Substitutions in an antibody Fv against GrpE

The target was the protein GrpE from the Bacteroidota/Chlorobiota group: MTEREIPISDEKEEGMSEEQVKPEERSEHHEELAGVEHHVVEGVDHDAVVEMLEKRIQELEGENETLRDQRLRAIADLDNTRRRAEQDVMTTVQYANEGLLKKLLPIVDDFERSVESATEEQGTDPFVKGVAMIRSKLAKLLEEEGVERIEAVGQPFDVELHEAMMRQPSDKPEDIILTELEPGYTYKGKVIRHAKVIVSAGE

The starting Fv, with its heavy chain (HC) and light chain (LC) each numbered sequentially, was: VH: EVQLQQSGADLVKPGASVKLSCTASGFLFELYDIHWVKQRPEQGLEWIGRIRLYSLIAKYDPKFQGKATITTDTSSNTAYLQLSSLTSEDTAVYYCASAHIKTRGLMDYWGQGTSVTVSS VL: DIQMTQSPASLSASVGETVTITCRASGNISHRLAWYQQKQGKSPQLLVYSASILADGVPSRFSGSGSGTQYSLKINSLQPEDFGSYYCQHSYSLPYTFGGGTKLEIK

A model of the two together, with the target as the first chain:
């Protein structure tokens, strides 16, 4: 015959709380006692019940404090995660086109090279002017999106903007850029391609 | 070699507008920026703005926004400076100057200047 | 906007003297400074770019120097053809403002 004892929380019925029963494998007391049937409350000892309830309250208050701390920590972690995610989205939107723009630059280079290869006499040819206009429209679109050409020829070499491919003796001061081999560009202030240049070695 | 030919002198009344021209020759116009510079009688140089022919975008000194408009006709290798709502303070010589797109603000070639006189 | 303060506004000197004209920027312009010479009734001509580099055909008696916000143009052993007005201009950021100019007159 199996008896099931219902745990009693803070009920006031008969004034006895549930016992968080220890397994039989560990029976101190108690029970100890020829049988731990003392869960049945008759002749209640009020002082013993009060002490048991006070101990339980203290346990619950400790657990509540632990859960409160865990909750506050989880809220802080969530807020930090949300804040970081919002910042990541803003950065992604700001630079969303960088990859496409980098792939477009070689095409821009081809247009610029084609226009620069025209002779002065060809500079009035409607076809050459048409190609130059198309290139100009592309450059305008890029500039409006925040793509700017890095100025190189006649400027001092700057490792943040330029990549020196060779040094060449000249009548210009040392480290002055003599020739632009490949244009460089920034996108919204970030260098997306360094200008490839030849610099002066001096005399 | 860049050569810049500017339009002739102009005499205009207060409140009118004037459109000055600057025609480049001897090279491919679209590789350059065209700058406009003002010089009042016995005064210094003032940068008005420039048009980048590489991108067809004009930029201005804030002092000249609303006063000056820079445009271009690339088929004729010509840049224009339009001045509106003229006053006596607009009486000046106006220069155009060119800078190659590979340099920044380096104005190596200058036009001869156009004299604009605003008188009542 | 970066402003250019040029001094002196006027300078008298004799042939053979050495003169120095200064130009101060209201912010760092990182050597992006040019000097122009304008003779009476003529268009300006470029003398110096990138603060210290002589334009082609400019005599070696001209020299530019400076960094940051302080720049100068030095003319050694003045010649008769050097008299006129001189202007600095920065090209660091728009607008590309000029200095007020220096009129160099023969004494």

All structures and binding outcomes described here came from computation, and none was measured.

The first candidate, HC E30F + LC R32Y + LC S52I, was predicted to boost binding greatly over the starting design. In CDR-H1, HC E30 had formed a salt bridge with target K129, and the phenylalanine instead lay against K129 and A132. In CDR-L1, LC Y32 gave up the arginine's salt bridge to target E151 and hydrogen bond to Q155, but still rested on Q155. LC I52, in CDR-L2, just grazed target P173. Elsewhere, HC K59 gained a salt bridge to target E143. Burying nonpolar surface may have been worth more than the lost charge pairs, though no substitution could be credited alone. This candidate became the parent, the design on which further changes were made.

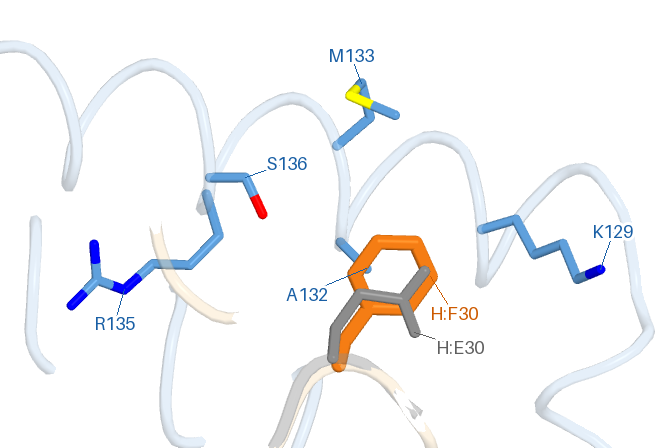
HC E30F near target K129, A132 and R135, with the old side chain in gray, the new one in orange and target residues in blue. Throughout, dashed lines are the polar contacts of just the one model drawn; the text counts only contacts that most of the models share.

HC Y54F, in CDR-H2, was predicted to be advantageous. The tyrosine had hydrogen-bonded to target E112 and lain against E112, R135 and A139. Without the hydroxyl, the ring left E112, kept R135 and A139, and reached V108 and R149, while the backbone hydrogen bond to S136 survived. Arginine side chains offer long aliphatic stems and flat charged ends, both good surfaces for an aromatic ring, so the plain ring probably settled better among them. HC F54 was carried forward into the new parent.

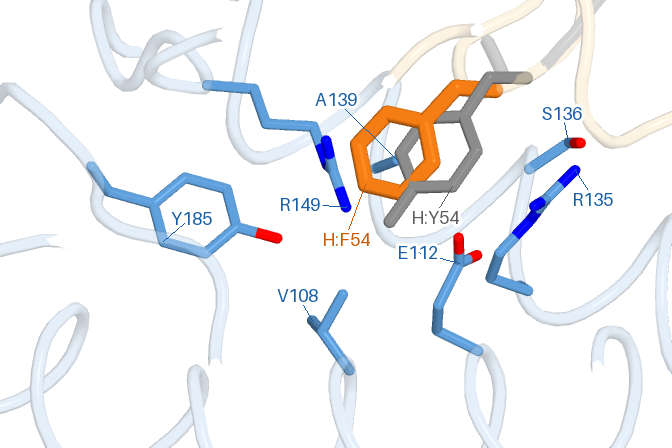
HC Y54F among target V108, E112, R135, A139 and R149.

HC G26R + HC F30H + HC L56R was far inferior to that parent by the score. HC R26, in CDR-H1, gained a salt bridge to target E120. However, HC H30 kept only target A132, losing K129 and the backbone hydrogen bond to R135, and HC R56 merely brushed M133 and S136, where the CDR-H2 leucine had sat snugly. A new charge pair apparently could not pay for making the side chains along this helix more polar. The parent was kept.

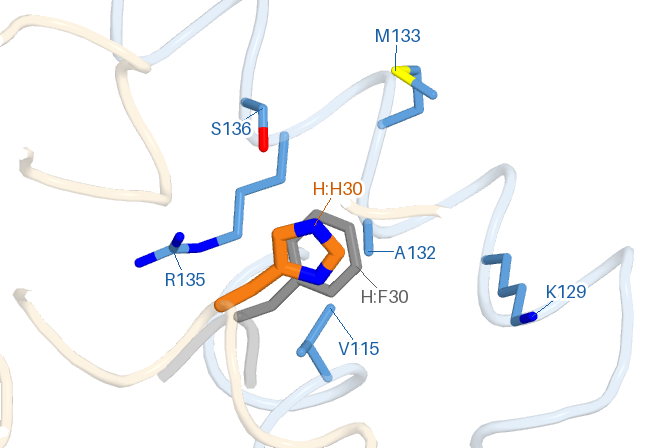
HC F30H beside target K129, A132 and R135.

HC F30T + HC F54Y + HC R104F was predicted to diminish binding sharply. No reliable bound arrangement emerged, so only the parent's contacts offered clues. Threonine was probably too short to cover target K129 and A132, and tyrosine undid the previous gain. HC R104, in CDR-H3, had been only lightly in contact with target E151 and Q155, and its share of the loss was unknown.

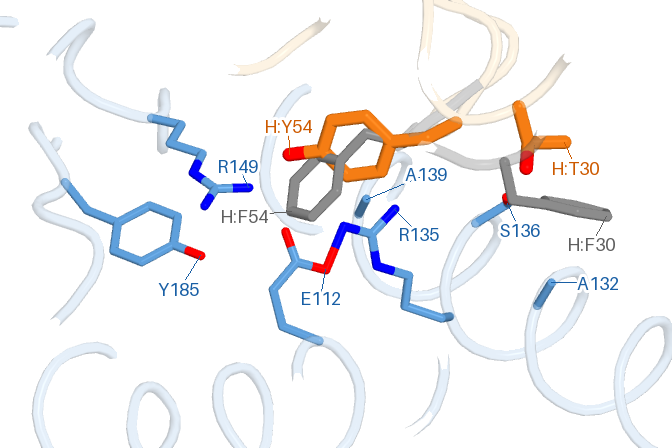
HC F54Y and HC F30T with target E112, A132, R135 and A139.

HC F54G + LC Y49H + LC I53L was predicted to be severely damaging. Its placement on the target was uncertain too. Glycine removed the whole ring from between target V108, R135, A139 and R149. The other substitutions altered framework residue LC Y49, which had rested on target G154, and LC I53, which had met K172 and I176. The missing ring was a likely cause, but it was not isolated here.

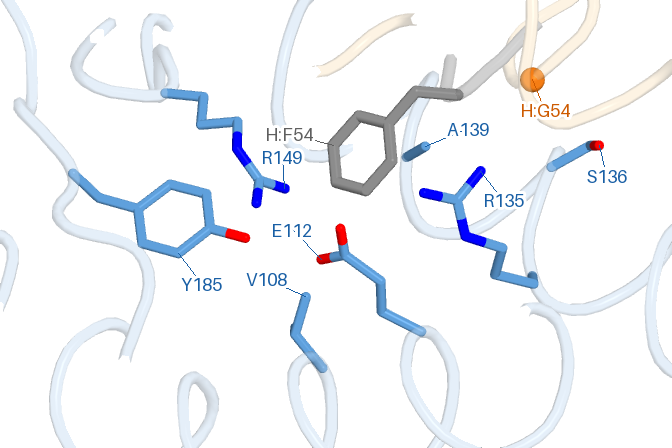
HC F54G facing target V108, R135, A139 and R149.

With HC L31F alone, predicted binding fell far below the parent's. The CDR-H1 leucine had lain against target V115 and E116, and the phenylalanine kept both and added E112. Its neighbors paid, however: HC L28 lost target A118, and HC F30 lost K129 and its backbone hydrogen bond to R135. The larger ring seemed to shift the loop along the helix, so an extra contact at one position need not improve the whole interface.

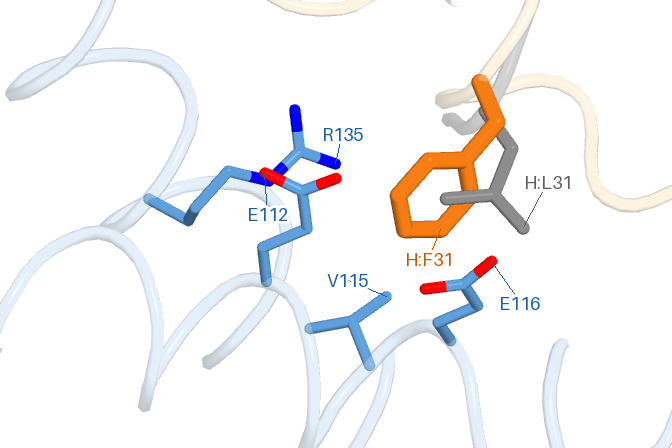
HC L31F against target E112, V115 and E116.

HC F54T ranked far below the parent by the score. The backbone hydrogen bond to target S136 remained, but all the side-chain packing on V108, R135, A139 and R149 disappeared, and HC K102 came near the like charge of target R149. As a lone substitution, it suggested that the backbone bond was not enough and that this site needed a side chain large enough to fill it.

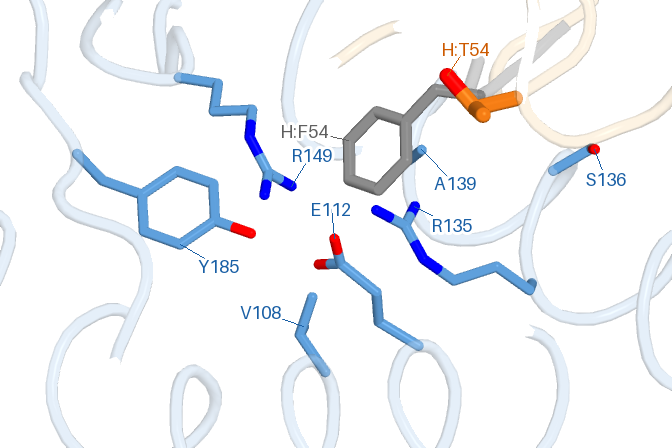
HC F54T near target V108, R135, S136, A139 and R149.

A large drop in predicted binding followed HC L28V + HC L56Y + LC Y49F. The complex could not be modelled with confidence. In the parent, HC L28 had covered target A118, T119 and E120, which a shorter valine might not reach. Tyrosine added bulk where HC L56 had met target M133 and S136, and LC Y49 lost its hydroxyl beside target G154. Which change mattered remained open.

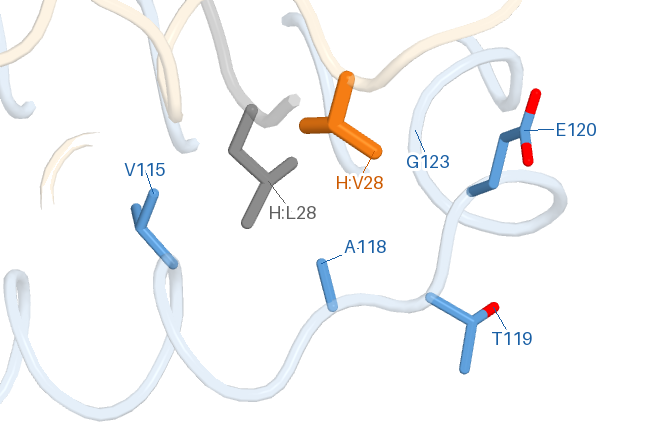
HC L28V beside target A118, T119 and E120.

HC F54K was predicted to be highly damaging. It yielded no dependable picture of the complex. Lysine had the length that threonine lacked, but it had no flat face and would have brought a positive charge toward target R135 and R149. Either feature could have accounted for the result.

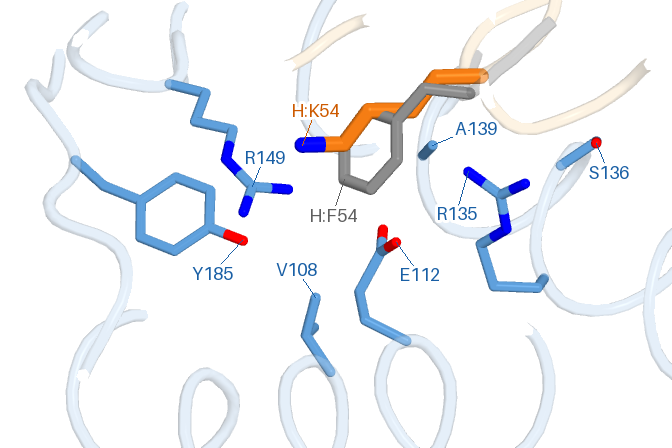
HC F54K with target E112, R135, A139 and R149.

By the score, HC F30H + HC S55K + LC Y32M was much inferior. Here too the binding geometry was unresolved. Histidine at HC 30 had already appeared in a poorer candidate. HC S55 had fitted against target A139 and hydrogen-bonded to E143, and a lysine there might have been crowded or repelled by nearby target K140. Methionine removed the ring that LC Y32 had laid on target Q155. These explanations could not be separated.

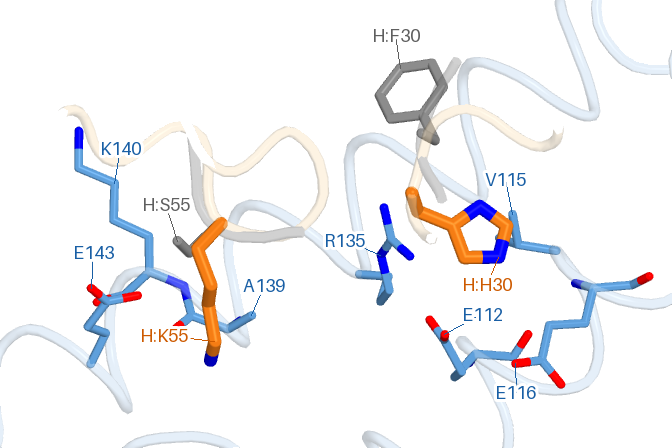
HC F30H and HC S55K, laid onto the parent's pose, with target R135, A139, K140 and E143.

HC F54S was predicted to diminish binding greatly. No trustworthy pose was found, but the result agreed with that for threonine: a small polar side chain presumably left the surface between target V108, R135, A139 and R149 uncovered.

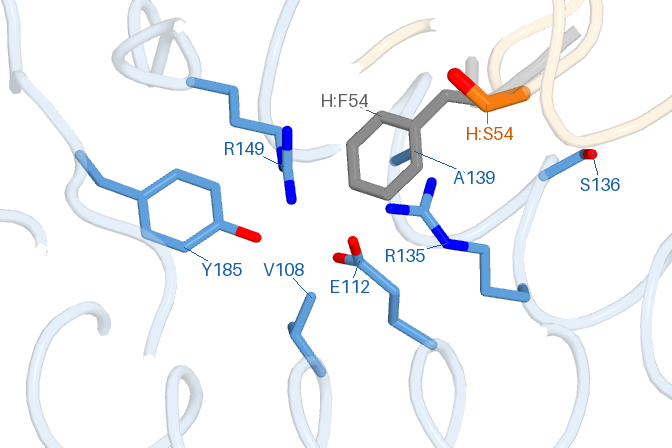
HC F54S facing target V108, R135, A139 and R149.

HC G26F + HC F54Q + LC I52G also proved far inferior by the score. HC Q54 hydrogen-bonded to target R135 and lay along it, but did not reach V108, A139 or R149. HC F26 found no stable partner, and LC G52 lost target P173. CDR-H1 appeared to rearrange, with HC F27 moving onto target A118, T119 and E120 while HC F30 lost K129. The new hydrogen bond did not make up for these combined changes.

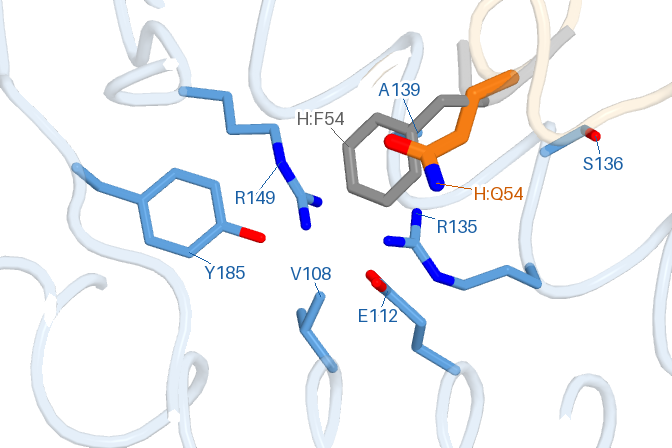
HC F54Q near target V108, R135, S136, A139 and R149.

HC L53G + HC F54E + LC I52S was predicted to be damaging, by a clear but more moderate margin. HC E54 formed salt bridges with target R135 and R149 and kept packing on R135 and A139, although it lost V108 and approached the like charge of E112. HC G53 lost the backbone hydrogen bond to target S136, and LC S52 no longer reached P173. Pairing with the arginines may have partly compensated for the ring, but the glutamate was never tried alone.

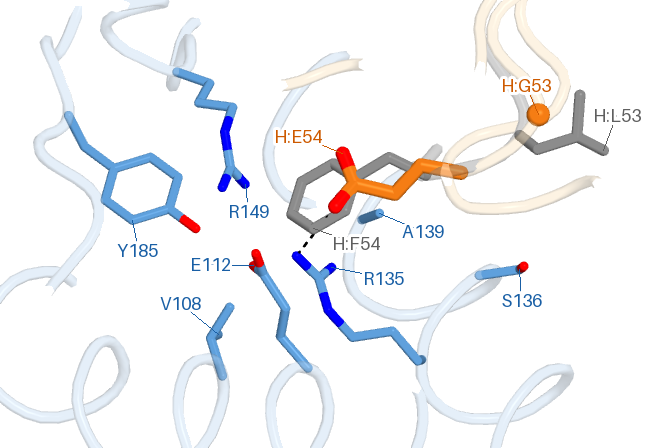
HC F54E and HC L53G with target E112, R135, S136 and R149.

For HC F54R + HC I101R + HC T103L, the predicted loss of binding was large. HC R54 formed a salt bridge with target E112 but lost V108. In CDR-H3, HC R101 paired with target E116, giving up the isoleucine's packing and backbone hydrogen bond with R149. HC L103 rested on target V153 as the threonine had. Both new arginines sat close to target R149, and that repulsion plausibly offset their salt bridges.

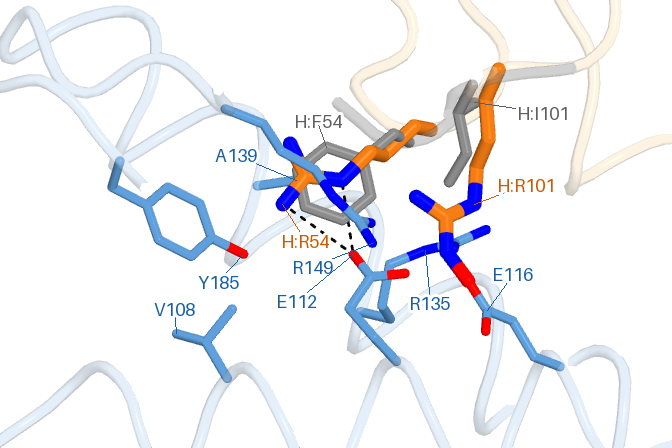
HC F54R and HC I101R among target E112, E116, R135 and R149.

The best design overall was therefore the second candidate, carrying HC E30F + HC Y54F + LC R32Y + LC S52I. It was far superior to the start by the score, and its interface was modelled with confidence: VH: EVQLQQSGADLVKPGASVKLSCTASGFLFFLYDIHWVKQRPEQGLEWIGRIRLFSLIAKYDPKFQGKATITTDTSSNTAYLQLSSLTSEDTAVYYCASAHIKTRGLMDYWGQGTSVTVSS VL: DIQMTQSPASLSASVGETVTITCRASGNISHYLAWYQQKQGKSPQLLVYSAIILADGVPSRFSGSGSGTQYSLKINSLQPEDFGSYYCQHSYSLPYTFGGGTKLEIK

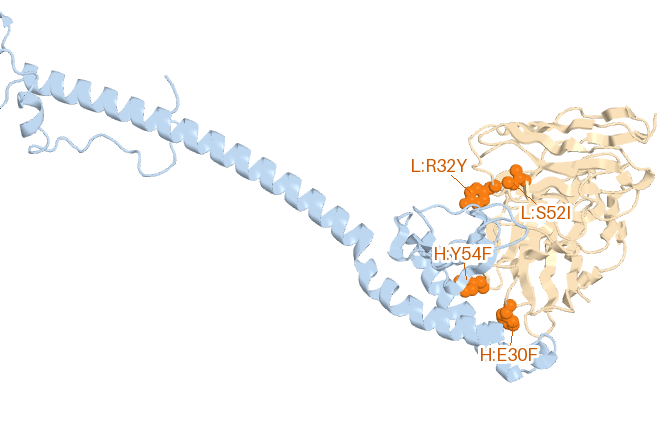
The whole final complex, with the target in pale blue, the binder in pale orange and the side chains that differ from the start as orange spheres.

For this target, the predictions favored well-fitted nonpolar side chains against the helices. The firmest preference was phenylalanine at HC 54, covering target V108, R135, A139 and R149. At HC 31, leucine was preferred to a larger ring against target V115 and E116. With less certainty, because they only changed in combinations, the predictions favored phenylalanine at HC 30 over target K129 and A132, leucines at HC 28 and HC 56, tyrosine at LC 32 on target Q155, and isoleucine at LC 52 on target P173.

Around these, the best design retained polar contacts from HC S55 and HC K59 to target E143, and from HC K102 to target E116 and the backbone of A152 and V153. The predictions argued against small or polar replacements at HC 54, extra bulk at HC 31, new positive charge near target R135 and R149, and giving up close packing to gain a salt bridge.